An aspartate sits on a loop of the target, a flavin reductase like domain-containing protein from Bacteroidota, just ahead of a helix bearing several hydrophobic side chains. A 75-residue minibinder is modelled against this surface, using its second and third helices and its C-terminal tail. All structures here are computed, as is every judgment that a mutation strengthens, weakens or preserves binding; nothing is measured.

Target sequence: MKLNKKEIDTLEFKFKINLINSITGIKPANLIGSVDTNGHENLAIFSSVFHLGSNPPLVAFVTRPSQDVPRHTLQNILETGSYTINHVVSDKIVNAHLTSAKFDKEVSEFETCNLTPEYHTDIIVPFVKESKIQFGMTLEDIMDVKANKTKIVIGRVNFINIKDDSIFDEQGNINLAQAQSAGISGLHSYYAFQNLATLPIAQADNIVIHQK

Starting binder sequence: MLTREEAYEILAKTYKEDPKLYKKLLKAVQDRFSELLQKYLAGDDSVIEELKYLEMIAQVFMFVMNGGEEYYGDL

A model of the two together, with the target as the first chain:
């Protein structure tokens, strides 16, 4: 199948949505934990978490427009400035996926989706106990995307917990298969990972320096 | 084994009339799925048909909670 712009624009709606959400390839599956100012816990799955930089350590995610549907995660982050990001483990993909259902503000997705909140010292937002890789976030910035009214939420990593030393190597590389991390294609197709290789970082072989 | 339509009728009624039972059934489905998925990832292909059934059942739970609509939250 080969499609130009006109052909893309005229695709059947459901087919177009599924195709466009799938062509970016595999996306990390993450649960974002937050809390309101009254201590009500919130948890929601996101497929849009991405790395923005390592120094400072910045990670971002995308929130959908909130015209007719409240975005409790974003509301909580704006109120508290804090949140957690937790890898979805492969054997909990059904639990994690259910966090994307419609819930009233007062309902905790931890309880309803049978995921366990976990707190670490001096961090006021819940992590997901079942997750083998968890990290805590401080809100850094929010960028508005005018074309579709989405927002990019940018946070600074302030805490990392990796629950098994076999998950990372001495150089800091993470083995996602060992972490049992899940990925998402589109909005609802879940994948496990297999490490195929860890290749050396490419470097220039022959640097010619000319002396004057 | 229930069809998707039979599951919807049963679960929609349960959600409205007995929400405690609804939560109990949901947890049972989630626990069974987790158990079978671990076996599948360890190389046991005999669980595939039950996994597919539980996938359909889990989708019906979500569909009921979304008021009979597809909804993907923040995904």
């Amino acid at each position: 199948m080969k499609l130009n712009k006109k052909e893309i624009d005229t695709l059947e709606f459901k087919f177009k949505i599924n195709l466009i959400n799938s062509i970016t390839g595999i996306k990390p599956a993450n649960l974002i934990g937050s809390v309101d100012t009254n201590g009500h816990e919130n948890l929601a799955i996101f497929s849009s978490v991405f790395h923005l930089g390592s120094n400072p350590p910045l990670v971002a995610f995308v929130t959908r427009p909130s015209q007719d549907v409240p975005r409790h995660t974003l509301q909580n982050i704006l109120e508290t400035g804090s949140y957690t990001i937790n890898h979805v483990v492969s054997d909990k993909i059904v639990n994690a996926h259910l966090t994307s259902a419609k819930f009233d503000k007062e309902v905790s997705e931890f309880e309803t989706c049978n995921l366990t909140p976990e707190y670490h010292t001096d961090i006021i937002v819940p992590f997901v106990k079942e997750s083998k890789i968890q990290f805590g976030m401080t809100l850094e910035d929010i960028m508005d995307v005018k074309a579709n009214k989405t927002k990019i939420v940018i946070g600074r990593v302030n805490f990392i917990n990796i629950k098994d030393d076999s998950i990372f190597d001495e150089q800091g590389n993470i083995n996602l298969a060992q972490a049992q991390s899940a990925g998402i294609s589109g909005l609802h197709s879940y994948y496990a990972f297999q490490n195929l290789a860890t290749l050396p970082i490419a470097q220039a072989d022959n640097i010619v320096i000319h002396q004057k | 084994m229930l069809t998707r339509e039979e599951a919807y009728e049963i679960l929609a009624k349960t959600y409205k009339e007995d929400p405690k039972l609804y939560k109990k059934l949901l947890k049972a489905v989630q626990d069974r799925f987790s158990e079978l998925l671990q076996k599948y990832l360890a190389g046991d292909d005999s669980v595939i048909e039950e996994l597919k059934y539980l996938e359909m059942i889990a989708q019906v739970f979500m569909f009921v909670m979304n008021g009979g609509e597809e909804y993907y939250g923040d995904l």

Each mutant is made from the working design, the best binder so far, and compared with it.

In the binder's second helix, Leu37 packs against the target's Ile93, and Gln38 hydrogen-bonds to the target's Asp91. Does predicted binding go down after Leu37Ile/Gln38Lys? No, it goes up, and this mutant becomes the working design. Both new residues lie against Asp91, and Lys38 forms a salt bridge with it. Charge pairing may help, but neither mutation is tested alone.

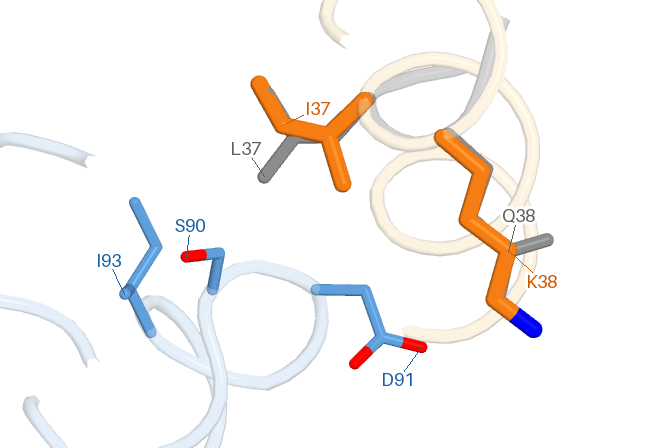
Leu37Ile/Gln38Lys beside the target's Ser90, Asp91 and Ile93, with old side chains gray, new ones orange and target residues blue. Only one of the repeated predictions is pictured each time, with dashes for its possible hydrogen bonds; the text counts only contacts that most of the models share.

The binder's Tyr71, in the tail, rests on the target's Val69, Ser100, Ala101 and Lys102. Does Tyr71Asn help, hurt or make no difference? It hurts predicted binding. Asparagine hydrogen-bonds to the backbone of Ser100, but the ring's packing disappears, as does the binder's Gly73 backbone bond to Ser100. A small polar group probably cannot replace so broad a surface.

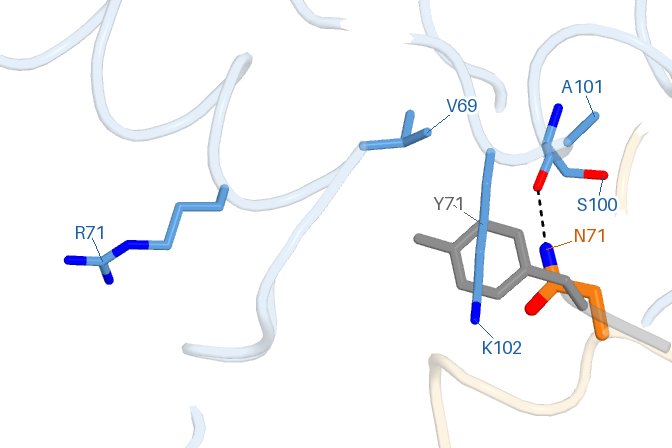
Tyr71Asn with the target's Val69, Ser100, Ala101 and Lys102.

Is binding impaired by Lys38Ser/Tyr71Arg, which replaces both that ring and the lysine paired with the target's Asp91? Yes, the prediction is weaker. Ser38 hardly reaches Asp91, and the binder's Arg71, like asparagine, trades packing for a hydrogen bond to the target's Ser100 backbone. Either loss could be responsible.

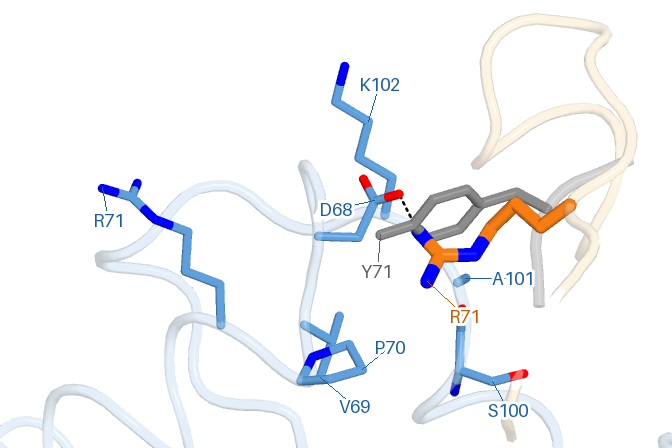
Tyr71Arg near the target's Val69, Arg71, Ser100, Ala101 and Lys102.

Lys27, in the binder's second helix, lies against the target's Asn114. Does Lys27Met bind more tightly than the working design? No, modelled binding is weaker. Methionine keeps that contact, but the binder's Gln30 loses its hydrogen bond to the target's Asn95. A polar tip may suit this spot better than a purely hydrophobic chain.

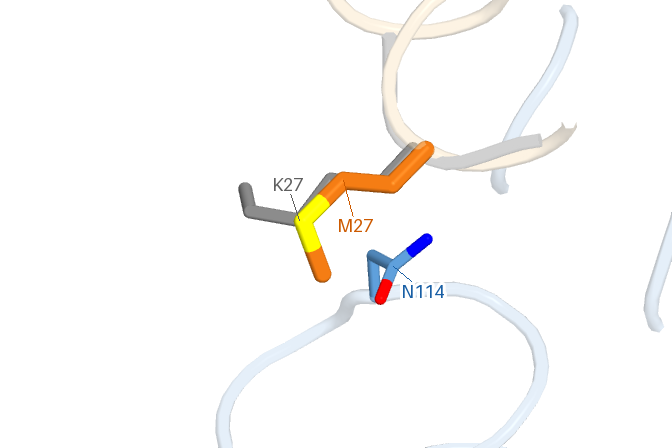
Lys27Met beside the target's Asn114.

The binder's tail residue Tyr72 touches the target's Leu187 and His188. Is Tyr72Leu tighter, looser or the same? About the same, by computation, so the tyrosine stays. Leucine retains Leu187 and lets go of His188, suggesting that an aromatic ring is not required here.

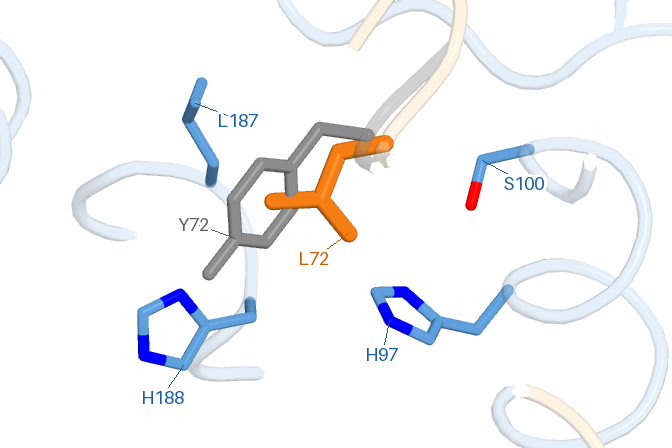
Tyr72Leu with the target's His97, Ser100, Leu187 and His188.

The binder's second-helix Gln30 hydrogen-bonds to the target's Asn95 and Asn114. Its terminal Leu75 packs against the target's Ile45, Ser100 and Leu187, while its backbone bonds to Arg64. True or false: Gln30Asn/Leu75Thr binds less well than the working design. True, and the predicted drop is large. The shorter Asn30 keeps only the Asn114 hydrogen bond, and Thr75 leaves all of leucine's partners for the target's Arg71. Losing a hydrophobic anchor is a plausible cause, though the two effects cannot be separated.

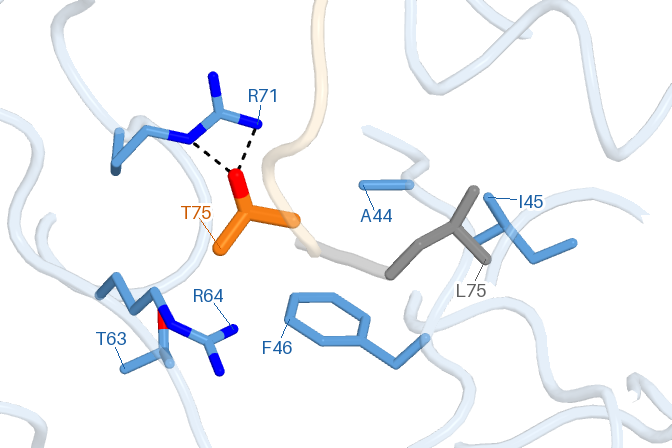
Leu75Thr near the target's Ile45, Phe46, Arg64 and Arg71, with the old binder laid onto the new pose.

Asn66, in the binder's third helix, touches the target's Ala101 and hydrogen-bonds to the backbone of Lys102. Does binding fall with Asn66Arg? Yes, it is predicted to fall. Arginine still touches Ala101 but bonds to the Ser100 backbone instead, and the binder's Glu69 and Tyr71 both lose Lys102. A long, positive side chain probably fits poorly beside that lysine.

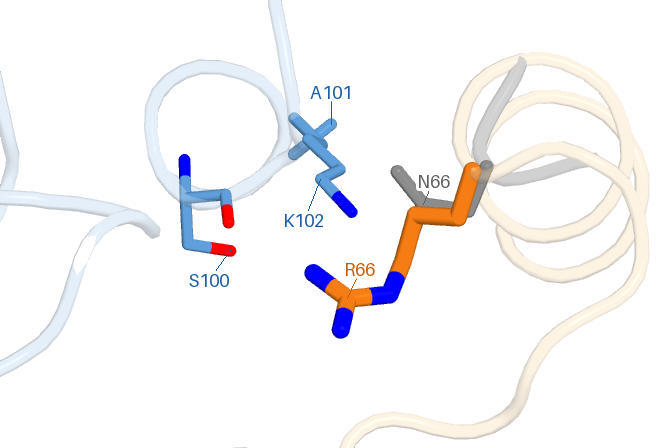
Asn66Arg with the target's Ser100, Ala101 and Lys102.

Glu69, in the binder's tail, forms a salt bridge with the target's Lys102. Would you rate Glu69Lys helpful, harmful or neutral? Neutral in the prediction, and it is not adopted. The new lysine finds no lasting partner. The bridge seems to be worth little, perhaps because water competes for both charges.

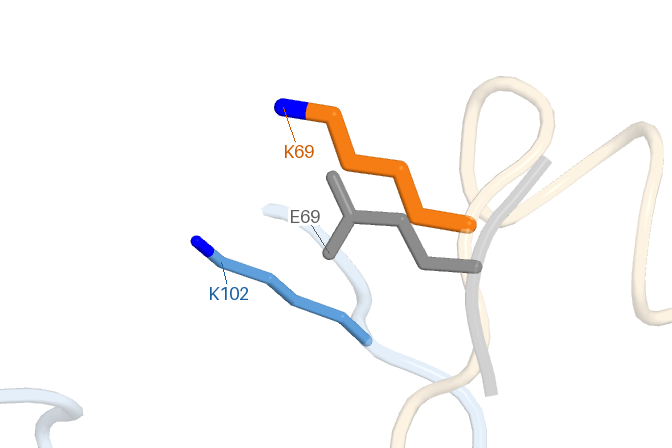
Glu69Lys beside the target's Lys102.

Leu26, in the binder's second helix, packs against the target's Leu98. Does binding suffer with Leu26Phe/Glu69Asp, which also shortens the acid paired with the target's Lys102? No, it is expected to hold, and the working design stands. Phe26 touches the target's Val94 as well as Leu98, while Asp69 makes no stable contact. There appears to be room for a larger hydrophobe, though gains and losses could be cancelling.

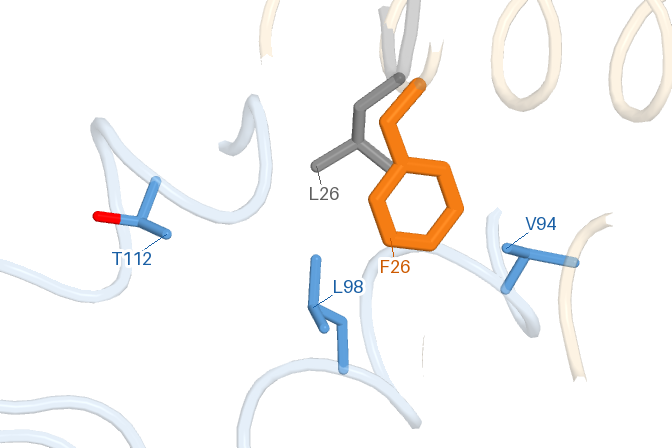
Leu26Phe with the target's Val94, Leu98 and Thr112.

The binder's Ile37 lies against the target's Asp91, and its tail residue Glu70 only grazes the target's Lys14. Is Ile37Asn/Glu70Asp a tighter binder? No, it is computed to be weaker, even though Asn37 hydrogen-bonds to the target's Ser90 backbone and Asp70 forms a salt bridge with Lys14. These polar links may not repay the lost packing at position 37, but neither mutation is isolated.

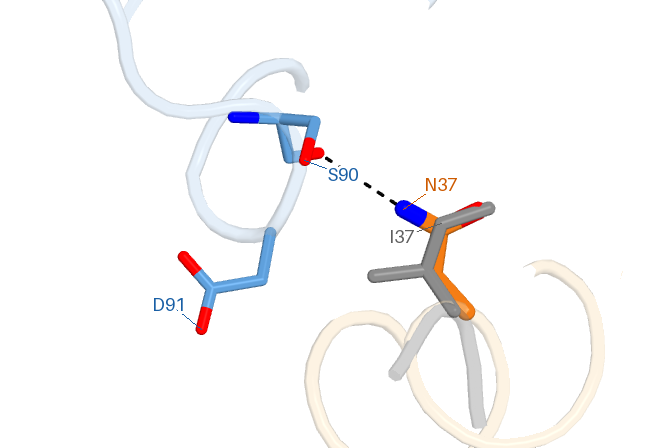
Ile37Asn beside the target's Ser90 and Asp91.

Asp74, in the binder's tail, packs against the target's Phe46 and forms a salt bridge with its Arg71. What is your verdict on Asp74Tyr: tighter, looser or unchanged? Looser, in the model. Tyrosine holds no steady contact, and the binder's neighboring Tyr71 and Gly73 lose some of theirs. The small acid probably pins the tail in a way that a bulky, neutral ring cannot.

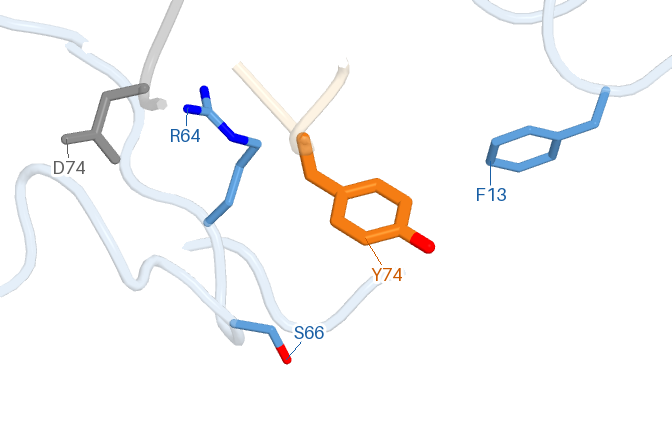
Asp74Tyr near the target's Phe13, Arg64 and Ser66, with the old binder laid onto the new pose.

Recall that the binder's Lys27 touches the target's Asn114, while its Leu75 sits among the target's Ile45, Ser100 and Leu187. True or false: Lys27Ile/Leu75Gln weakens binding. True, as predicted. Ile27 still touches Asn114, but the binder's Gln30 loses its hydrogen bond there, and Gln75 exchanges leucine's partners for the target's Phe46. A hydrophobe at 27 and a polar residue at 75 each echo an earlier setback, so either may contribute.

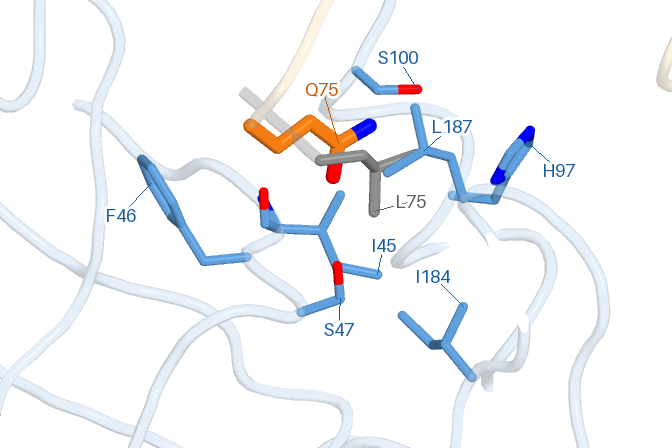
Leu75Gln among the target's Ile45, Phe46, Ser100 and Leu187.

The binder's Ile37 rests against the target's Asp91. Does binding go down with Ile37Met alone? No, predicted binding goes up, and this mutant becomes the working design. Methionine also packs on Asp91, while the binder's Lys38 salt bridge and Ser34 backbone-directed hydrogen bond to that residue are lost. The contacts do not explain the gain, though a flexible, unbranched chain may fit the helix and this surface more comfortably.

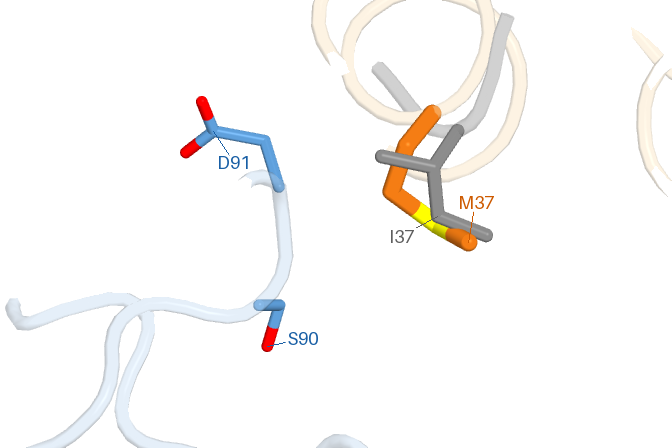
Ile37Met beside the target's Ser90 and Asp91.

The binder's Leu26 and Lys27 touch the target's Leu98 and Asn114, respectively. Does Leu26Ile/Lys27Arg help, hurt or do neither? Neither, by computation, so it is left behind. Both contacts survive, and Arg27 adds a hydrogen bond to Asn114. Each mutation preserves its position's chemistry, which probably explains the tolerance.

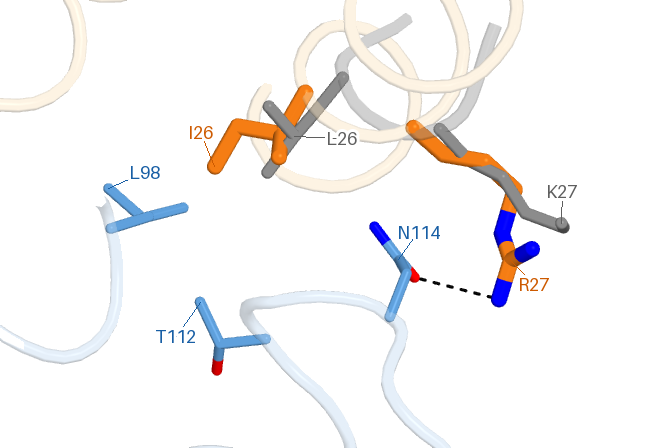
Leu26Ile/Lys27Arg with the target's Leu98, Thr112 and Asn114.

Asp31, in the binder's second helix, has no lasting contact with the target. Is binding impaired by Asp31Gly? Yes, modelled binding is impaired. Glycine makes no steady contact either, so the contacts offer no explanation. Its flexibility may destabilize the helix that presents the binder's Gln30 and Phe33.

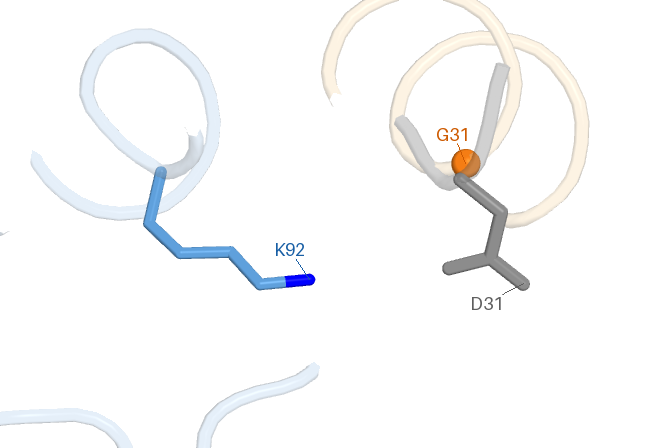
Asp31Gly near the target's Lys92.

The binder's Glu69 still pairs with the target's Lys102. Does Glu69Val bind more tightly than the working design? No, predicted binding is essentially unchanged, and the glutamate stays. Valine does not engage the target. As with lysine and aspartate here, the salt bridge appears dispensable.

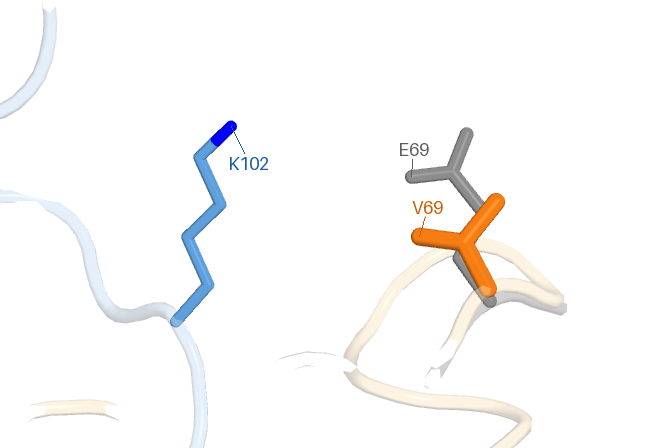
Glu69Val beside the target's Lys102.

Phe33, in the binder's second helix, packs against the target's Ile93 and Val94. Is Phe33Ala tighter, looser or the same? Far looser, in the prediction. Alanine loses Ile93 and only brushes Val94, and the contacts of the binder's Gln30 and Ser34 rearrange. The ring probably covers this hydrophobic patch and holds the helix in register.

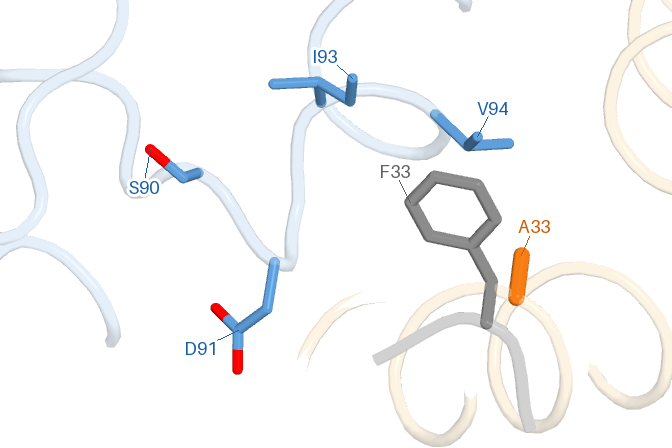
Phe33Ala with the target's Ser90, Asp91, Ile93 and Val94.

The best design overall carries Leu37Met/Gln38Lys relative to the start. It is predicted to bind far better than the starting binder, with a confidently modelled interface.

Final binder sequence: MLTREEAYEILAKTYKEDPKLYKKLLKAVQDRFSELMKKYLAGDDSVIEELKYLEMIAQVFMFVMNGGEEYYGDL

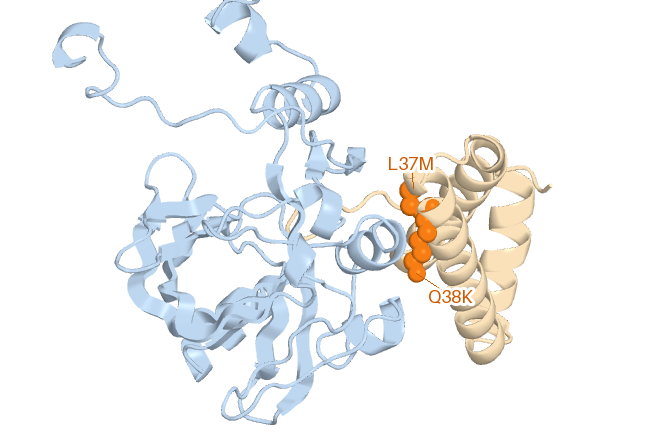
The final complex, with the target pale blue, the binder pale orange and side chains that differ from the start as orange spheres.

What, then, does this target want from a binder? The predictions favor a large hydrophobe, binder Phe33, over the target's Ile93 and Val94, and binder Met37 with Lys38 beside the target's Asp91, where a salt bridge is not essential. They favor a long, basic side chain at binder position 27, near the target's Asn114, and a compact amide at 66, against the target's Lys102 backbone. In the tail, they favor Tyr71 across the target's Ser100 to Lys102, and Asp74 paired with the target's Arg71. The binder's Leu75, against the target's Ile45 and Leu187, and its Gln30, linking the target's Asn95 and Asn114, also look worth keeping, though both are changed only in double mutants. The binder's Met62 and Met65 cover the target's Leu98 region but go untested.

Binder positions 26 and 72 appear to accept other hydrophobes, and 69 tolerates every replacement tried. The predictions argue against shrinking Phe33, putting glycine in the second helix, placing bulky residues at 66 or 74, and trading broad packing for an isolated polar contact.